Researcher: The target is a YwqJ-related putative deaminase from Pseudomonas.

Target sequence: MTVTVDALIRVADGEKRRGRMSGAASELNVKNRFFWGVSSFEHPVHQMVQDALSRVPSGTRAPWHGWCAEVSCLSQSFDDSVDPDGGAIRTINIGGSGKGHGKLKKPCTSCDVLLKDLGVNHA

Starting nanobody, numbered sequentially along the chain: DVQLQESGGGSVQAGGSLTLSCTASGLNFRYNILGWYRQAPGKERELIATIASNGFTYYKDSVQGRFIITRDNTGDNTKSTVTLQMNRLKPEDTAVYYCNTGEEGDEEQTWGQGTRVTVSS

Folding the sequences together gives this model.
Amino acid sequence: MTVTVDALIRVADGEKRRGRMSGAASELNVKNRFFWGVSSFEHPVHQMVQDALSRVPSGTRAPWHGWCAEVSCLSQSFDDSVDPDGGAIRTINIGGSGKGHGKLKKPCTSCDVLLKDLGVNHA
Amino acid sequence: DVQLQESGGGSVQAGGSLTLSCTASGLNFRYNILGWYRQAPGKERELIATIASNGFTYYKDSVQGRFIITRDNTGDNTKSTVTLQMNRLKPEDTAVYYCNTGEEGDEEQTWGQGTRVTVSS
């Protein structure tokens, strides 16, 4: 079953229930294969994503370079041998971040470059 | 209130080493990125190193290989210590060094008071 909108909101709600007051959650869709991630994730980052992160110009990098919710999604897609090229990603705020819980947010400056490098569209 | 306190600054000859420390408290640091910025006289504050709870680190190119950032959180993540080991120091590293914390989605970052590092030729 594919539950894109509800699933992303549920991920953010889950983080909030665990006491998280800020952050972001992302959903990556690659030909109806879905990956969900949160910012400041604790899993390793796949080498393909690490390489792409190293190509982001240093003057463009956000302070949290490498810890974006989008990075988590991308890392998981490569872990499952799914090339994210042509995929679509949506990112929402957790807690009091940005425009408020569950509200759509744009990629940070690091992930804006990263997504373009890997051929992923964002909302 | 988030509290950040830097220490370890001082004067050293070129080629020397210093270790900076920052104690952070006042929120759950499980999700916060901890890092170091520096500001040389007449220059803008610049990011030099960061570290996340997952161990992933970032270094500015000019300090890569010379500086090492590490962190240690208390078991409940209410306190964190971040350390910057600075090796093979150069006069260009002379600056006030600031500890910083934040996470994606924050509109504001929290800063420490700063610790001065002077590297003599």
């Amino acid at each position: 079953m594919t539950v894109t909108v509800d699933a992303l909101i549920r991920v953010a709600d889950g983080e909030k229930r665990r006491g998280r007051m800020s952050g972001a959650a992302s959903e990556l869709n690659v030909k109806n294969r879905f990956f969900w991630g949160v910012s400041s994730f604790e899993h390793p980052v796949h080498q393909m994503v690490q390489d792409a992160l190293s190509r982001v110009p240093s003057g463009t990098r956000a302070p949290w370079h490498g810890w974006c919710a989008e990075v988590s999604c991308l890392s998981q897609s490569f872990d499952d041998s799914v090339d994210p090229d042509g995929g679509a990603i949506r990112t929402i705020n957790i807690g009091g971040s940005g425009k408020g819980h569950g509200k759509l947010k744009k990629p940070c400056t690091s992930c804006d470059v990263l997504l373009k490098d890997l051929g992923v569209n964002h909302a | 209130d988030v509290q950040l306190q830097e220490s370890g600054g001082g004067s050293v000859q070129a080629g020397g080493s210093l270790t900076l420390s920052c104690t952070a408290s006042g929120l759950n640091f499980r999700y916060n990125i901890l890092g170091w910025y520096r500001q040389a006289p007449g220059k803008e504050r610049e990011l030099i190193a960061t570290i996340a709870s997952n161990g992933f680190t970032y270094y500015k190119d000019s300090v890569q290989g010379r500086f090492i950032i590490t962190r240690d959180n208390t078991g409940d993540n209410t306190k964190s210590t971040v350390t910057l080991q600075m090796n093979r120091l150069k006069p260009e590293d002379t600056a006030v060094y600031y500890c910083n914390t934040g996470e994606e989605g924050d509109e504001e970052q929290t800063w420490g008071q700063g610790t001065r590092v002077t590297v003599s030729s």

Modeller: All structures and effects on binding here are computed estimates, with no experimental test behind them.

Researcher: What does E104Q do, in the binder's CDR3?

Modeller: The predicted effect is neutral, so the starting design remains the reference. Glutamate forms a salt bridge with target K105 but sits near the like charge of target E70. Glutamine gives up that bridge and hydrogen-bonds to E70, while still packing against the target's A24, S39, W64 and C68 and bonding to the A69 backbone. The gain and loss may cancel.

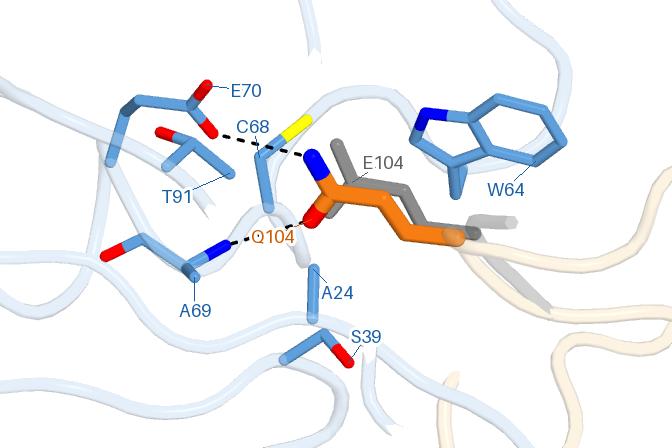
Binder E104Q near target W64, C68, A69 and E70, with the old side chain gray, the new one orange and target residues blue. These views use one predicted model apiece and draw its polar contacts as dashes; the text goes by what most predictions agree on, which may be fewer bonds.

Researcher: And Q109M, further along CDR3?

Modeller: This variant is more likely to bind, by the model, and becomes the reference. Glutamine only grazes target P63, whereas methionine packs against it. A flexible, nonpolar side chain is probably a better partner for the proline ring than an amide is.

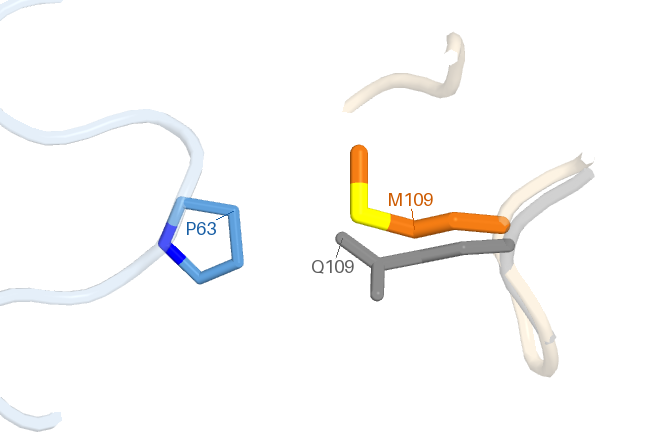
Binder Q109M beside target P63.

Researcher: What about E107L in the same loop?

Modeller: The predicted chance of binding hardly moves, and E107 stays. Leucine turns a glancing contact with target G98 into packing, but glycine offers little surface to bury, which may explain the lack of benefit.

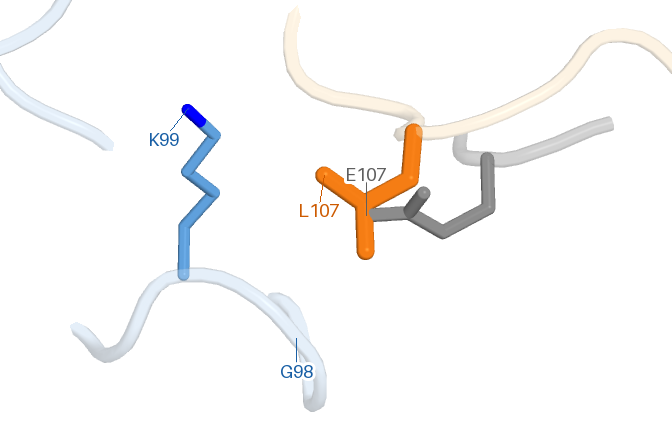
Binder E107L with target G98 and K99.

Researcher: How does E104Y fare?

Modeller: The predicted effect is strongly negative, so glutamate is retained. E104 fits among target A24, S39, W64 and C68 and pairs with K105. With tyrosine, the model cannot place the binder with confidence. The ring may be too bulky for this partly polar pocket, though there are no reliable new contacts to confirm that.

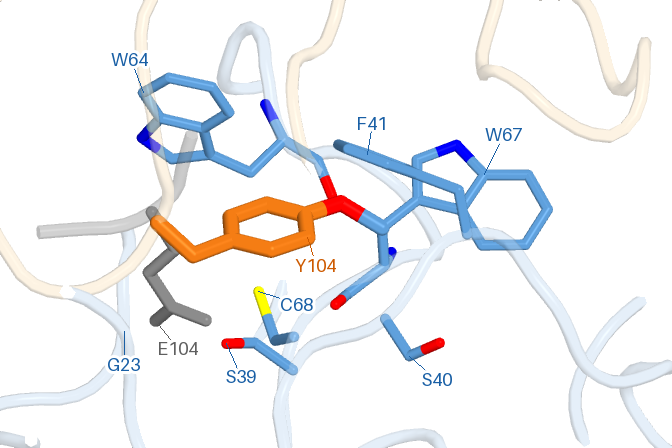
Binder E104Y with target S39, W64, W67 and C68.

Researcher: What happens with E103Q, next door?

Modeller: The model makes it more likely to bind, and it joins Q109M in the reference. Glutamate has a salt bridge to target R20 and rests against S22; glutamine hydrogen-bonds to both. The amide can donate as well as accept hydrogen bonds, and it may be cheaper to bury than another charge in this acidic loop.

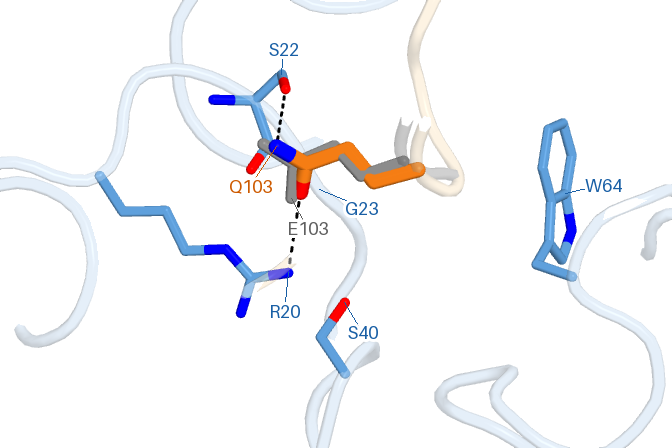
Binder E103Q near target R20 and S22.

Researcher: And N54Q, in CDR2?

Modeller: By the model, it is less likely to bind, so N54 stays. Both side chains lie against target E42 and W67, but only asparagine hydrogen-bonds to the backbone of target H43. The extra methylene probably carries the amide out of position.

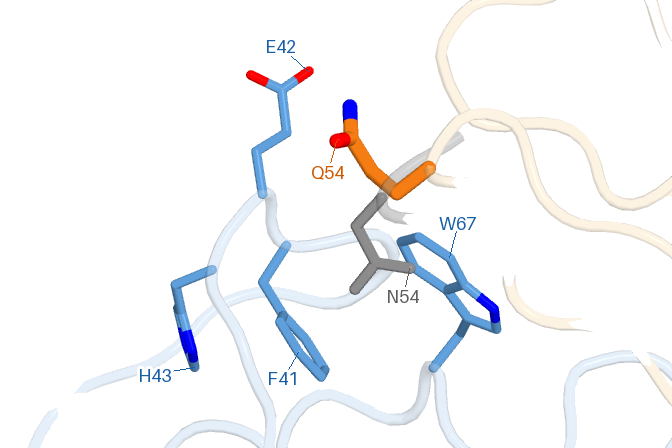
Binder N54Q with target E42, H43 and W67.

Researcher: What does Y31I do in CDR1?

Modeller: Its predicted effect is negative and large, and the reference keeps tyrosine. Y31 packs against target R20 and S40. Isoleucine preserves the R20 contact and the backbone hydrogen bond to S40, but no longer packs against S40. A broad ring seems to cover this surface in a way that a shorter, branched side chain cannot.

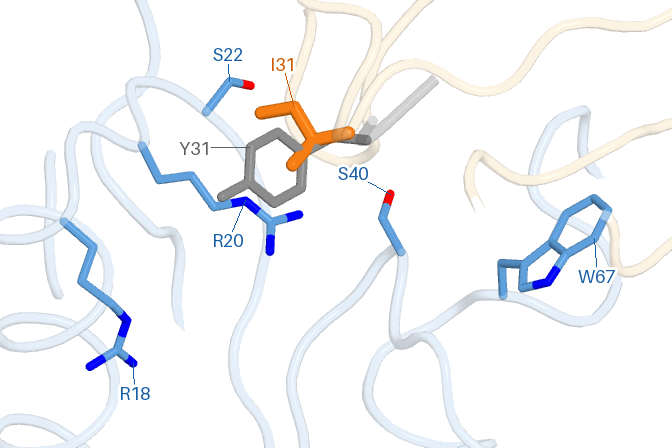
Binder Y31I near target R20 and S40.

Researcher: What about N32V+E104W, in CDR1 and CDR3?

Modeller: The pair is much less likely to bind, by the model, and neither change is kept. Binder N32 only brushes target W67, while E104 fills its pocket and bonds to target A69 and K105. The variant has no dependable modelled placement. Tryptophan is the natural suspect, given the tyrosine result, but the two effects cannot be separated.

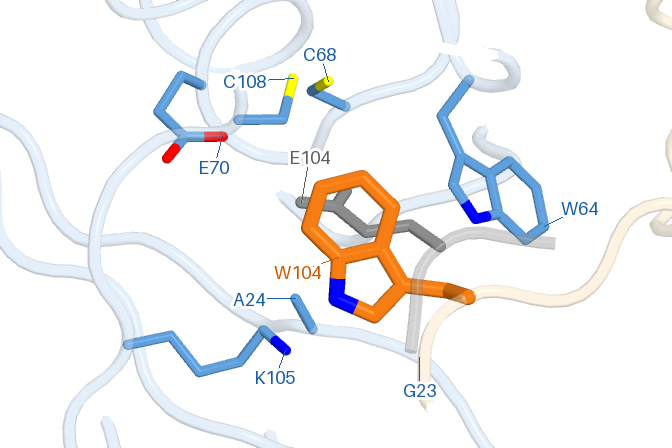
The binder's E104W change with target A24, W64, C68, E70 and K105.

Researcher: And E104V?

Modeller: The predicted effect is sharply negative, leaving the reference as it is. Valine packs against the target's S39, F41, W64 and W67, and its backbone bonds to S39. However, it loses glutamate's packing with A24 and C68, the hydrogen bond to A69 and the salt bridge to K105. New nonpolar contacts apparently cannot replace a polar tip reaching into the pocket.

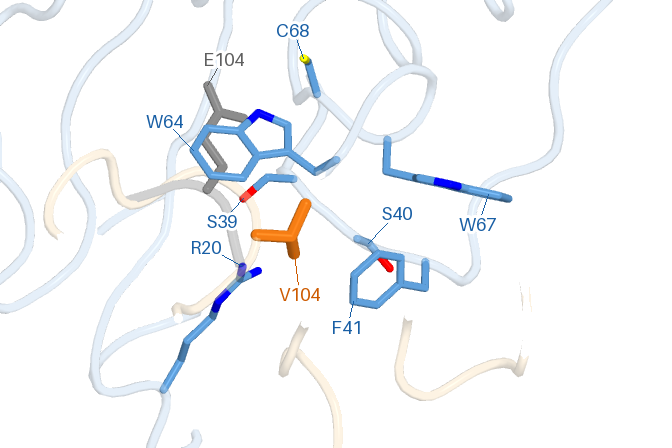
Binder E104V with target S39, F41, W64 and W67.

Researcher: How does E104M compare with the reference?

Modeller: It is far less likely to bind, by the model, and is dropped. No convincing arrangement of the complex emerges. Methionine is long and unbranched, but cannot reproduce glutamate's bonds to target A69 and K105. Since glutamine is tolerated, the pocket seems to need a polar end as well as a suitable shape.

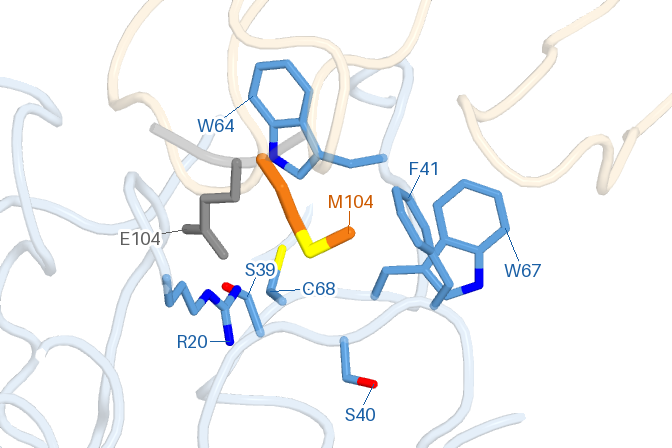
Binder E104M with target S39, W64, W67 and C68.

Researcher: What does Y58W+E104Q give, across CDR2 and CDR3?

Modeller: There is no clear predicted effect, so neither change carries forward. Binder Y58 lies against target H65 and G66, whereas tryptophan packs against R61. Q104 again trades the salt bridge with target K105 for a hydrogen bond to E70. That swap was neutral on the starting design, which suggests the tryptophan also exchanges contacts of similar value.

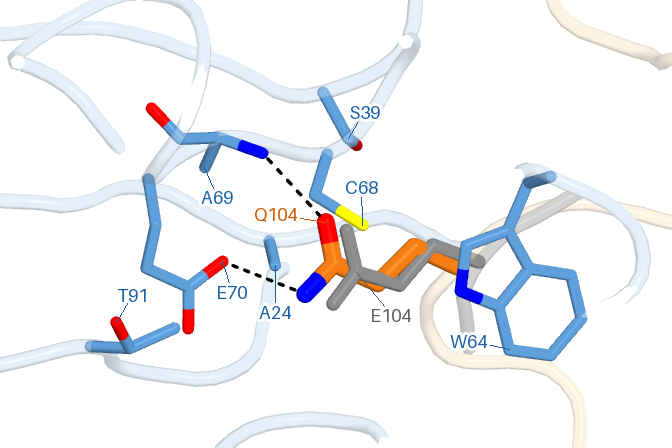
The binder's E104Q change with target A24, S39, W64, A69 and E70.

Researcher: And F56W, in CDR2?

Modeller: It is about as likely to bind as the reference, by the model, and is not adopted. Phenylalanine makes only slight contact with target Q50. Tryptophan packs against the target's Q50, L53 and G66 and hydrogen-bonds to the H65 backbone. The interface looks richer, and the contacts do not explain why that brings no gain.

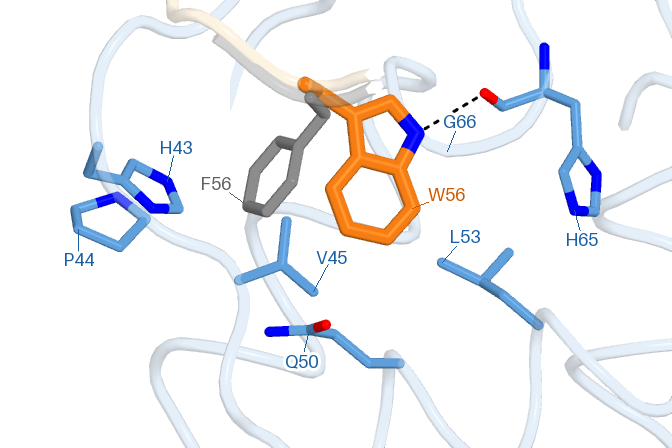
Binder F56W with target Q50, L53, H65 and G66.

Researcher: What happens with G105L in the binder's CDR3?

Modeller: The model predicts a large negative effect, so glycine stays. It sits lightly against target G23, S97 and G98, whereas leucine finds no stable contact and the whole binder shifts. Binder Y31 loses its hold on target S40, and binder I33 leaves target W64. The binder's V2 and L27 now meet target M21, and its Y31 meets target R18, evidently without compensating. The loop probably needs glycine's small size or backbone freedom.

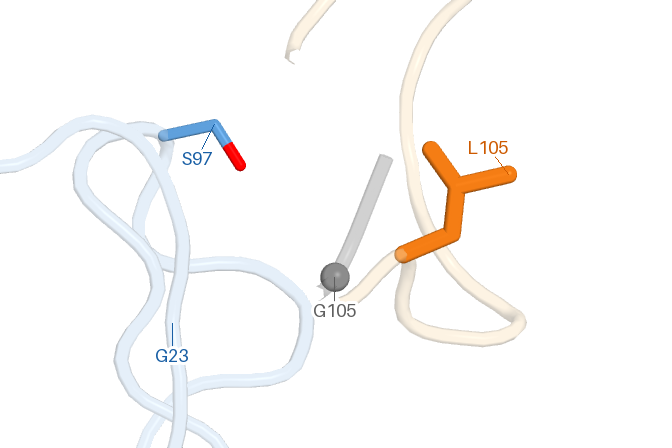
Binder G105L near target G23 and S97.

Researcher: What about Q103D?

Modeller: Binding becomes much less likely, by the model, and Q103 is retained. Aspartate forms a salt bridge with target R20 and hydrogen-bonds to S39 and S40, but gives up glutamine's bond to S22. Elsewhere, binder F56 gains packing with target W67, while binder Y31 stops packing against target S40, as also happened with Y31I. The shorter acid may disturb this patch. Both acids pair with R20, yet both trail the neutral amide.

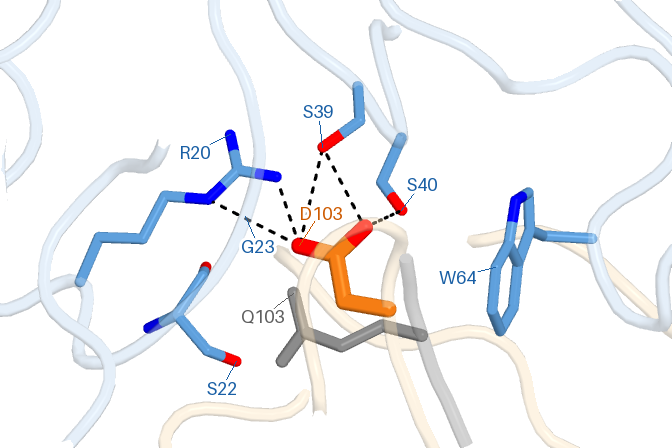
Binder Q103D with target R20, S22, S39 and S40.

Researcher: And E107D?

Modeller: The predicted effect is negligible, and the reference is unchanged. Glutamate has no lasting contact with the target here, and aspartate merely skims target S97 and G98. Together with the leucine result, this suggests that position 107 contributes little.

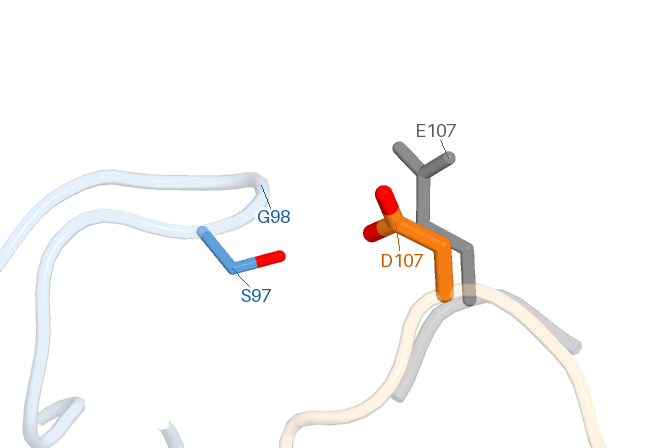
Binder E107D beside target S97 and G98.

Researcher: What does T50P+F56D do in CDR2?

Modeller: The predicted effect is positive, and both changes enter the reference. Binder T50 has only a faint contact with target P63, whereas proline packs against target W67. At binder position 56, a slight contact with target Q50 gives way to an equally slight one with W67. Binder Y58 also gains packing with W67 and a hydrogen bond to the target's H65 backbone, although binder D106 loses its bond to target S22. Better packing around the tryptophan is a plausible explanation, but neither change appears alone, so neither can take the credit.

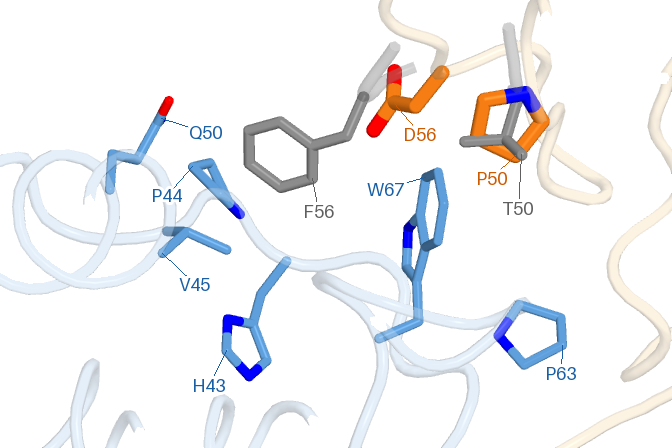
Binder T50P+F56D with target Q50, P63 and W67.

Researcher: Which design comes out best overall?

Modeller: The one carrying T50P+F56D+E103Q+Q109M. By the model, it is far more likely to bind than the starting design, though confidence in its predicted interface is only moderate.

Its sequence is: DVQLQESGGGSVQAGGSLTLSCTASGLNFRYNILGWYRQAPGKERELIAPIASNGDTYYKDSVQGRFIITRDNTGDNTKSTVTLQMNRLKPEDTAVYYCNTGQEGDEEMTWGQGTRVTVSS

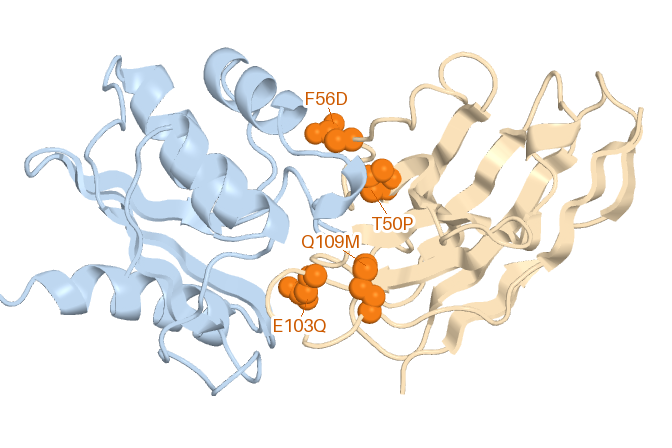
The whole final complex, with the target pale blue, the binder pale orange and side chains that differ from the start shown as orange spheres.

Researcher: What does this target want from a binder?

Modeller: The predictions favor a long, slender, polar side chain at binder position 104. Glutamate or glutamine can pack between target A24, S39, W64 and C68 and reach the A69 backbone. On either side, they favor glutamine at 103, bonding to target R20 and S22, and glycine at 105, close to target G98.

Around that loop, the preferred design has the aromatic ring of binder Y31 across target R20 and S40, the short amide of binder N54 beside target E42, and nonpolar M109 against target P63. Target W67 is covered by the binder's I33, P50, A52 and Y58, with P50 supported only in combination with D56. Binder position 107 appears tolerant.

The predictions argue against aromatic or nonpolar replacements at 104, an acid at 103, leucine at 105, isoleucine at 31 and glutamine at 54. Extra contacts alone, as with tryptophan at 56, do not guarantee a predicted gain. A change is more promising when it suits the local chemistry and leaves the neighboring contacts in place.